Designing a minibinder against an Amycolatopsis excisionase family protein

The chemical problem at this site was to cover a hydrophobic patch of methionine, leucine and isoleucine side chains while satisfying the polar groups around it: a tyrosine hydroxyl, a glutamine, serines and exposed backbone. Burying nonpolar surface generally favors binding, but burying a polar group without a partner carries a cost. The target was an excisionase family DNA binding protein from Amycolatopsis.

Target sequence: MRIATRAGRPAHYTISQAASMLGVGEPRIHRAIRLGTLRAERRNGRLVIPAPALIKLLGRPMVGGAG

Starting minibinder, 88 residues: SEEEEEAEKALNRFFAKATRKFRRVMERIDKLESKKAIIKAWKDFKKEIGSLMHEAIRKHPFSEEQIQLMYDFMDLLDRVFEKRVENQ

Modelled complex:
Amino acid sequence: MRIATRAGRPAHYTISQAASMLGVGEPRIHRAIRLGTLRAERRNGRLVIPAPALIKLLGRPMVGGAG
Amino acid sequence: SEEEEEAEKALNRFFAKATRKFRRVMERIDKLESKKAIIKAWKDFKKEIGSLMHEAIRKHPFSEEQIQLMYDFMDLLDRVFEKRVENQ
Repeated sequence: MRIATRAGRPAHYTISQAASMLGVGEPRIHRAIRLGTLRAERRNGRLVIPAPALIKLLGRPMVGGAG
Repeated sequence: SEEEEEAEKALNRFFAKATRKFRRVMERIDKLESKKAIIKAWKDFKKEIGSLMHEAIRKHPFSEEQIQLMYDFMDLLDRVFEKRVENQ
């Protein structure tokens, strides 16, 4: 199992990248973080999304859901 | 710089396009009844995304880190696929 502590940012994404990966706008990412449905971390004062937090959301239809 | 901004925008376009294709293949897979057909559909999707990645790399001066993020995303999609089909 590979850990996320190698040099650089191998397991974290910016808000903009996460939004593109999920097919939603950045406000939706911020809302998900606020509601606790998407885990976020602060790294050097910036909000980043760890890759494991994206798995559940990528596996669900986000468009047209009751969400 | 403008080059860095253009590469970041291109990276985001790759993510968005890969996700759209991922969702389409998963919709197809959800309707397939054969494990052989499911595996083939996934293999074909990964080959398509690999081609998309190579095309993007040819057109834009991505950093090594940005290229690694593309490969990491492919691994992430594999994990999502595994979870979906494991739960079917």

All structures and outcomes here are a model's predictions, plausible but not verified by experiment.

On helix 1 of the starting binder, Phe15 lay against target Gln17, Ser20 and Met21, while Glu8, Asn12, Thr19 and Arg23 supplied hydrogen bonds. On binder helix 3, Leu69 met target Tyr13, Phe73 met Met21, and Leu76 and Val80 covered Ile55 and Leu58. Each variant was built on the best design so far, the current lead, and every replacement was in the binder.

1. Status of p.Phe15Leu + p.Leu69Phe: predicted affinity sharply diminished versus the starting design. The model could not place this variant reliably, so there were no new contacts to read. Removing the ring that covered target Gln17, Ser20 and Met21 may have hurt, but this pair alone could not separate the two replacements.

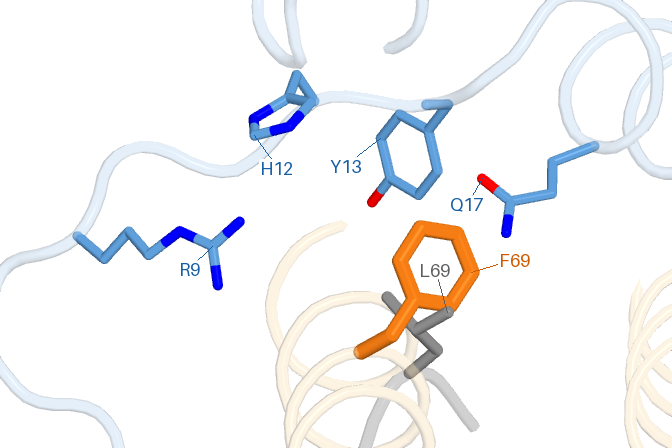
Binder p.Leu69Phe near target Tyr13 and Gln17, with the old side chain gray, the new one orange and target residues blue. These views use one predicted model apiece and draw its polar contacts as dashes; the text follows the consensus of the predictions, so the two can differ.

2. p.Leu69Thr + p.Val80Leu: predicted to be a worse binder. Thr69 still touched target Tyr13, and Leu80 still touched Ile55 and Leu58. However, binder Leu76 lost target Leu54 and Leu58, and binder Arg84 lost its hydrogen bond to the Gly59 backbone. The longer side chain at 80 may have propped the helix away from the surface.

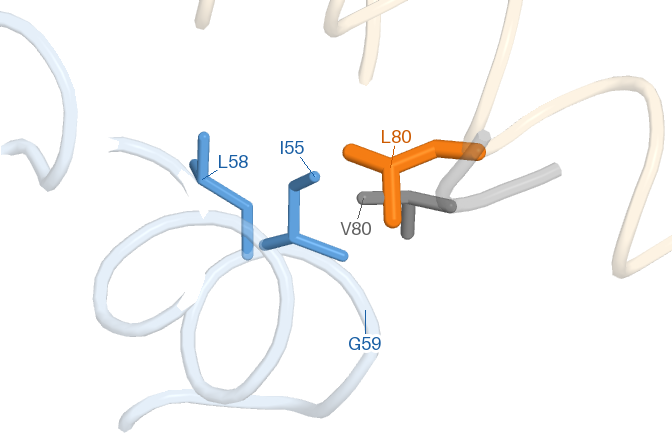
Binder p.Val80Leu beside target Ile55, Leu58 and Gly59.

3. For p.Leu11Glu + p.Phe73Tyr, the computed binding outlook was negative. Glu11 formed a hydrogen bond to target Gln17, but binder Glu8 lost its own. Similarly, Tyr73 kept target Met21 and reached Leu58, while binder Leu76 let go of that leucine. Binder Phe15 also lost target Ser20. The new contacts seemed mainly to displace existing ones.

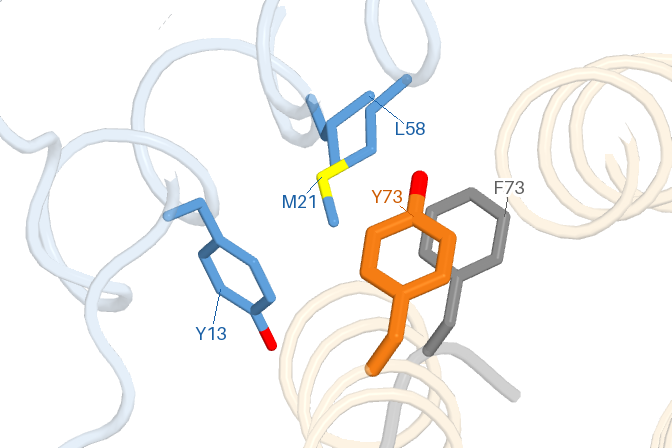
Binder p.Phe73Tyr with target Tyr13, Met21 and Leu58.

4. Status of p.Arg23Glu + p.Leu76Trp: modelled affinity greatly diminished versus the current lead. Arg23 had bonded to the backbone of target Leu22, whereas glutamate, which cannot donate to a carbonyl, found no lasting partner. Trp76 kept target Ala51 and Ile55 but exchanged Leu54 and Leu58 for Pro52. The binder shifted, suggesting that the indole was too bulky for the leucine's space.

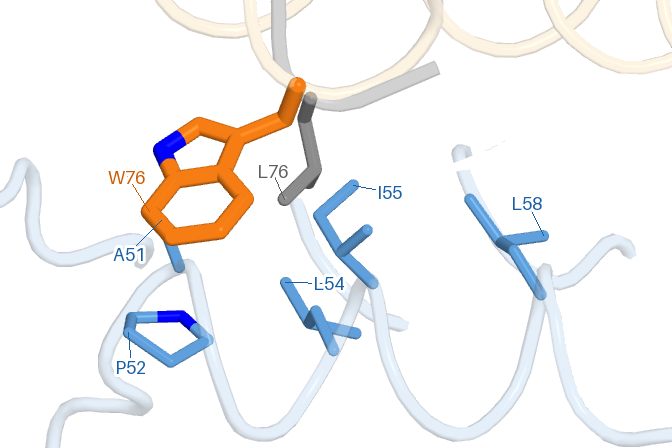
Binder p.Leu76Trp among target Ala51, Pro52, Leu54, Ile55 and Leu58.

5. p.Arg23Tyr + p.Arg84Phe: a worse binder in the model. The arginines had hydrogen-bonded to the target backbone at Leu22 and Gly59. Tyr23 only grazed target Leu57, Leu58 and Pro61, and Phe84 made no persistent contact. These edges of the site appeared to suit flexible hydrogen bond donors better than aromatic rings.

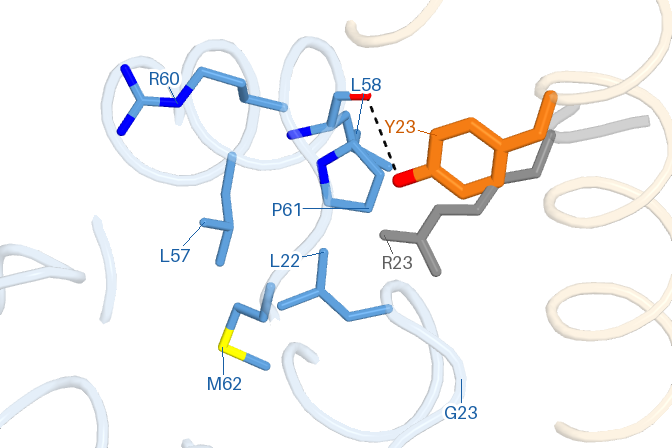
Binder p.Arg23Tyr near target Leu22, Leu57, Leu58 and Pro61.

6. For p.Leu69Ile + p.Asp72His, the predicted binding outlook was strongly negative. Ile69 stayed on target Tyr13. Asp72 had only brushed that tyrosine, while His72 bonded to the backbone of target Arg9 and rested against Ala11. Binder Leu76 also picked up Tyr13, so the contacts offered no explanation for the drop.

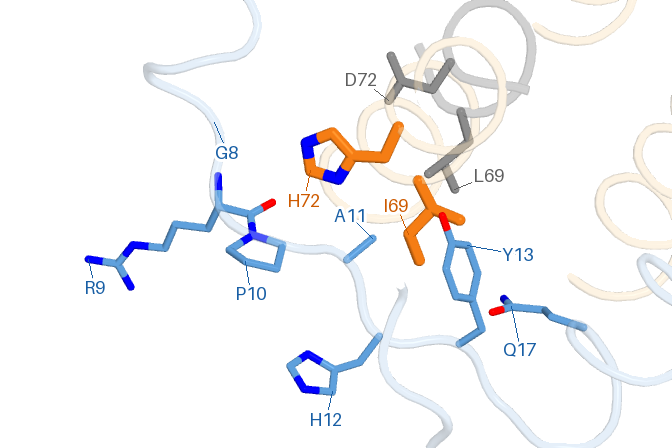
Binder p.Leu69Ile + p.Asp72His with target Arg9, Ala11 and Tyr13.

7. Status of p.Leu69Phe + p.Arg79Ala: predicted affinity improved over the current lead. Where Leu69 had covered only target Tyr13, the broader Phe69 also reached Gln17, Ser20 and Met21. Ala79 settled against target Ile55, which the arginine had hardly reached. The binder shifted, bringing its Thr19 onto target Gly23 and its Phe22 and Arg23 to target Leu58, while its Glu8 and Asn12 lost their hydrogen bonds. Better packing plausibly outweighed those losses, though neither replacement could be credited alone. Both were carried forward. Since variant 1 also contained Phe69, this result cast suspicion on p.Phe15Leu.

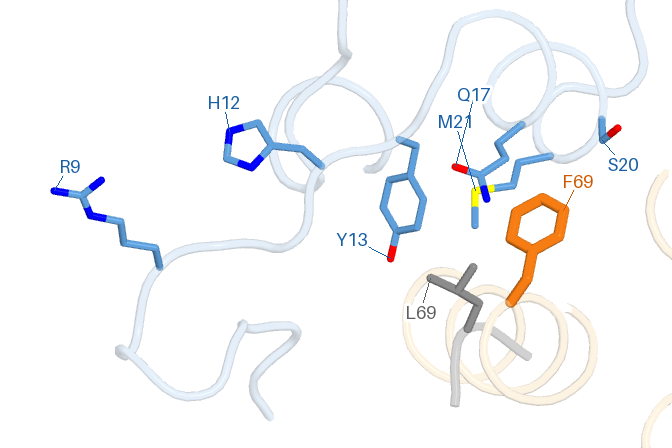
Binder p.Leu69Phe with target Tyr13, Gln17, Ser20 and Met21.

8. p.Thr19Phe + p.Arg84Lys: expected to be a much worse binder than the new lead. Position 19 moved from target Gly23 to Leu22, and Lys84 lacked even the arginine's faint contact with target Gly59. Binder Phe69 lost target Ser20, and binder Asp72 lost the hydrogen bond it now made to Tyr13. A large ring at 19 may have disturbed the seating of both helices.

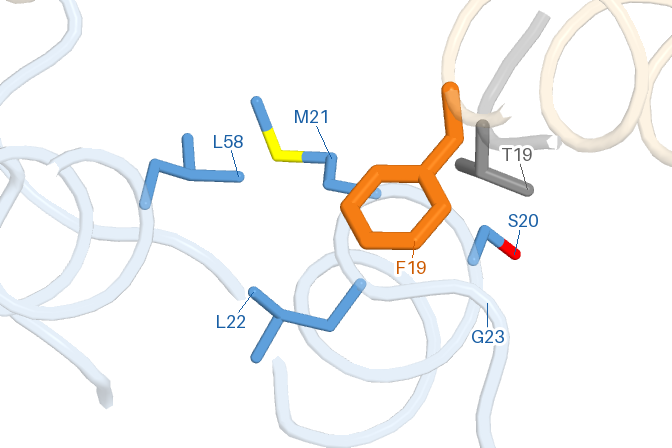
Binder p.Thr19Phe beside target Met21, Leu22 and Gly23.

9. For p.Asp72Glu + p.Phe73Tyr, the modelled binding outlook was strongly negative. In the lead, Asp72 bonded to target Tyr13 and Phe73 lay on Met21, but no dependable complex emerged for the variant. Although both changes looked conservative, an extra methylene could have misplaced the carboxylate, and an added hydroxyl could have been costly to bury.

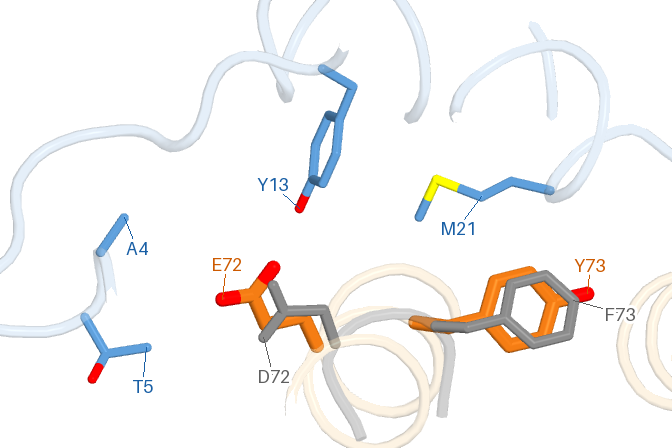
Binder p.Asp72Glu + p.Phe73Tyr near target Thr5, Tyr13 and Met21.

10. Status of p.Phe73Ile + p.Arg84Ile: computed affinity fell far below that of the current lead. The binder's placement was too uncertain to assign contacts. Arg84 had only skimmed target Gly59 in this lead, so losing the flat Phe73 ring against target Met21 was a reasonable, though unproven, explanation.

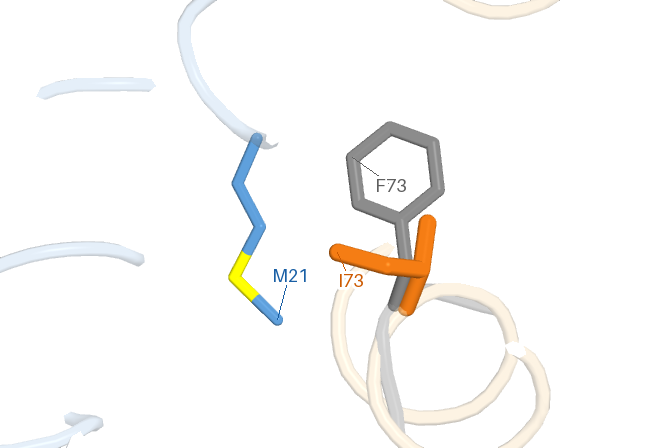
Binder p.Phe73Ile, laid onto the earlier design's pose, beside target Met21.

11. p.Asp72Asn + p.Val80Phe: predicted to be a much worse binder. Again the model settled on no trustworthy arrangement. Asparagine removed the charge from the partner of target Tyr13, and phenylalanine added considerable bulk where valine had met target Ile55 and Leu58. Either could have been responsible.

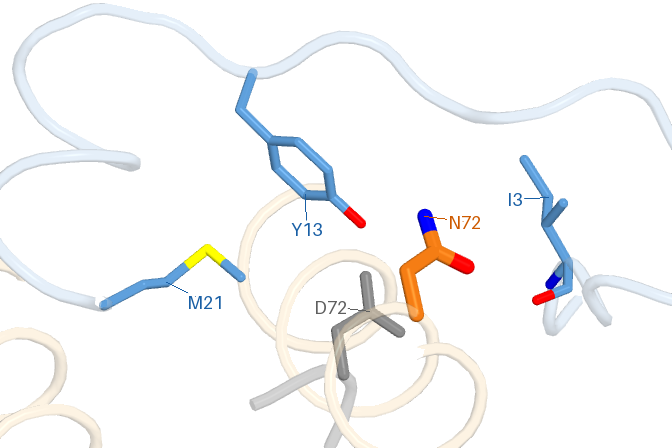
Binder p.Asp72Asn with target Ile3, Tyr13 and Met21.

12. For p.Asp75Asn + p.Val80Leu, the expected binding outlook was strongly negative. The variant's contacts could not be read with confidence. Because Asp75 had no regular partner on the target, crowding by Leu80 against target Ile55 and Leu58 seemed the likelier cause, consistent with variants 2 and 11.

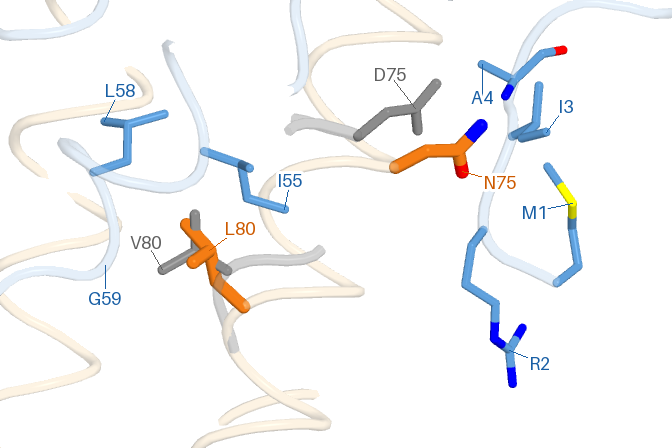
Binder p.Asp75Asn + p.Val80Leu near target Ile3, Ala4, Ile55 and Leu58.

13. Status of p.Leu76Ile + p.Val80Ala: modelled affinity improved over the current lead. Ile76 kept the leucine's contacts with target Tyr13, Met21 and Ile55, while Ala80 kept Leu58 and gave up Ile55. Binder Arg23 moved its backbone hydrogen bond from target Leu58 back to Leu22. Coverage did not grow, so the gain may have come from a more comfortable fit of helix 3 against the target's protruding side chains. Both replacements were carried forward.

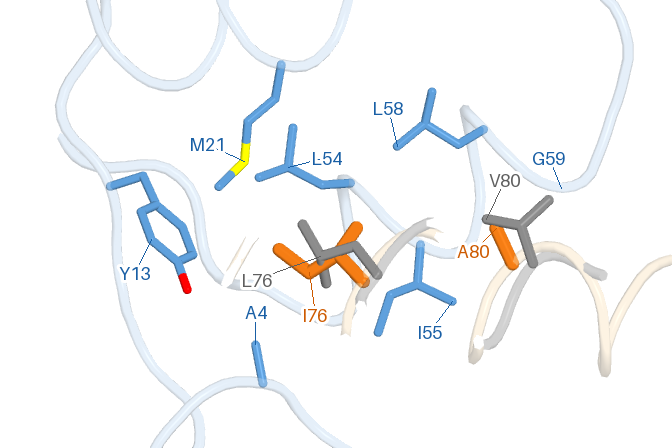
Binder p.Leu76Ile + p.Val80Ala with target Tyr13, Met21, Ile55 and Leu58.

14. p.Asp72Tyr + p.Arg84Gln: a much worse binder by prediction. Asp72 had touched target Thr5 and bonded to Tyr13, whereas Tyr72 lay against Gly8, Arg9 and Pro10. In this lead Arg84 bonded to the target Gly59 backbone and ran along Arg60 and Pro61, all of which the shorter Gln84 scarcely reached. Binder Phe15 also lost target Met21. A new salt bridge from binder Asp75 to target Arg9 evidently did not compensate.

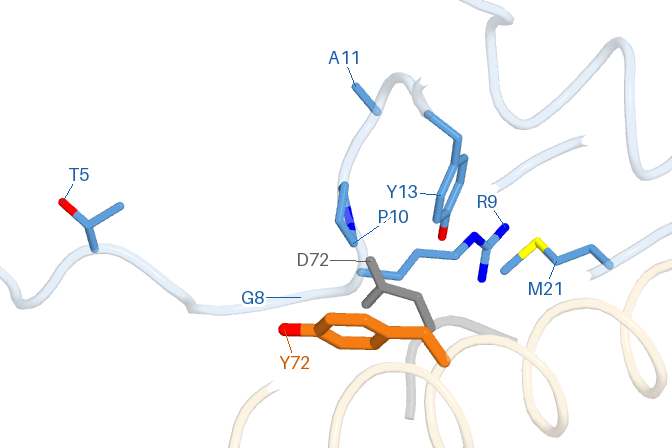
Binder p.Asp72Tyr near target Thr5, Gly8, Arg9, Pro10 and Tyr13.

15. For p.Asp72Leu + p.Asp75Leu, the computed binding outlook was negative. Both leucines found target Ile3, and Leu72 also touched Ala4 and Thr5, but the hydrogen bond to Tyr13 was gone. Binder Glu8 and Asn12 regained their original bonds, while binder Phe69 lost target Gln17 and Ser20. Nonpolar contact near the target's N terminus looked a poor exchange for the interactions around its tyrosine.

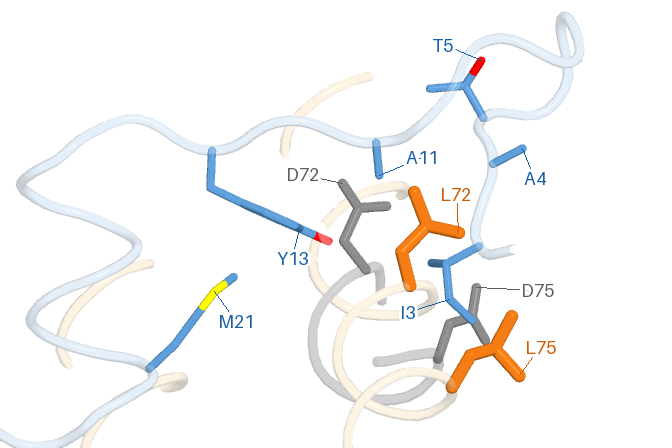
Binder p.Asp72Leu + p.Asp75Leu with target Ile3, Ala4, Thr5 and Tyr13.

16. Status of p.Thr19Ile + p.Phe69Ser: predicted affinity diminished versus the current lead. Ile19 sat on target Met21 and Leu22 instead of Gly23. Ser69 made only glancing contact with target Tyr13 and Met21, and binder Ile76 lost Met21. Serine was probably too small to cover the surface that the phenyl ring had occupied.

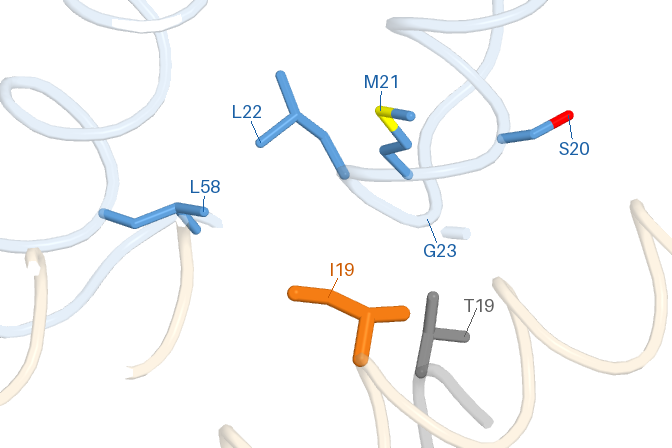
Binder p.Thr19Ile beside target Met21, Leu22 and Gly23.

17. p.Leu77Lys + p.Lys83Pro: modelled as a much worse binder. Lys77 pressed on target Leu58, which Leu77 had only grazed, and bonded to the Met21 backbone. Pro83 lost the lysine's contact with target Ile55. The contacts alone did not account for so large a fall. Proline may have destabilized helix 3, or the new charge at 77 may have been expensive to bury.

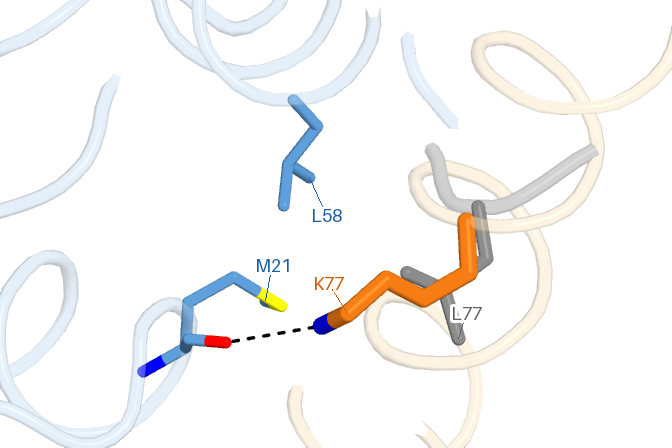
Binder p.Leu77Lys with target Met21 and Leu58.

18. For p.Phe69Tyr + p.Ala79Asn, the predicted binding outlook was strongly negative. Tyr69 kept target Tyr13 and Gln17 but lost Ser20 and Met21. Binder Ile76 also lost that methionine, although binder Thr19 moved onto it. Asn79 still met target Ile55, now setting a polar side chain against hydrocarbon. Both replacements added polarity where nonpolar packing seemed to be preferred.

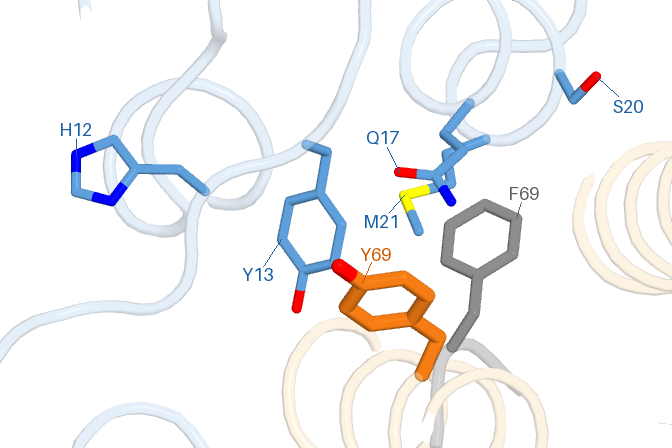
Binder p.Phe69Tyr near target Tyr13, Gln17, Ser20 and Met21.

The best design overall was variant 13, carrying p.Leu69Phe + p.Leu76Ile + p.Arg79Ala + p.Val80Ala. It was predicted to bind far better than the starting design, and its interface was modelled with confidence.

Final sequence: SEEEEEAEKALNRFFAKATRKFRRVMERIDKLESKKAIIKAWKDFKKEIGSLMHEAIRKHPFSEEQIQFMYDFMDILDAAFEKRVENQ

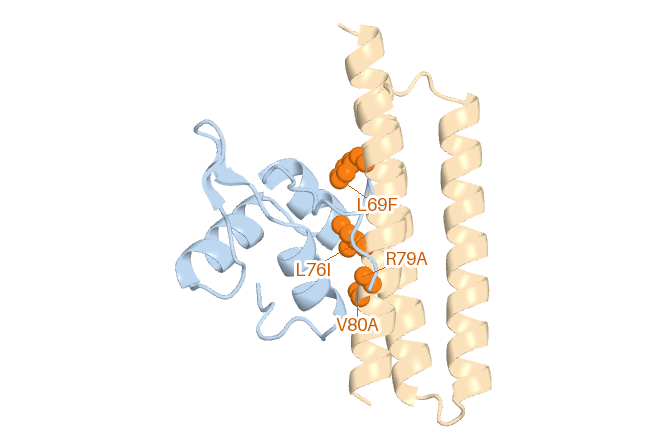
The whole final complex, with the target pale blue, the binder pale orange and the side chains that differ from the start as orange spheres.

Because replacements always came in pairs, the preferences at single positions remained inferences. The predictions favored a closely fitted nonpolar face, with binder Phe15, Phe69 and Phe73 gathered around target Met21, and a medium aliphatic residue such as Ile76 spanning target Tyr13, Met21 and Ile55. Opposite target Ile55 and Leu58, they favored alanines at binder positions 79 and 80, flanked by binder Phe22 and Lys83.

At the rim, they favored binder Asp72 as the hydrogen bond partner of target Tyr13, a compact Thr19 against target Gly23, and long donors, binder Arg23 and Arg84, reaching the target backbone at Leu22, Gly23 and Gly59. They disfavored variants with extra bulk at binder positions 19, 76 or 80, hydroxyls on the rings at 69 or 73, a proline in helix 3, or any of the substitutes tried for Arg23, Asp72 and Arg84, even when those variants gained contacts elsewhere.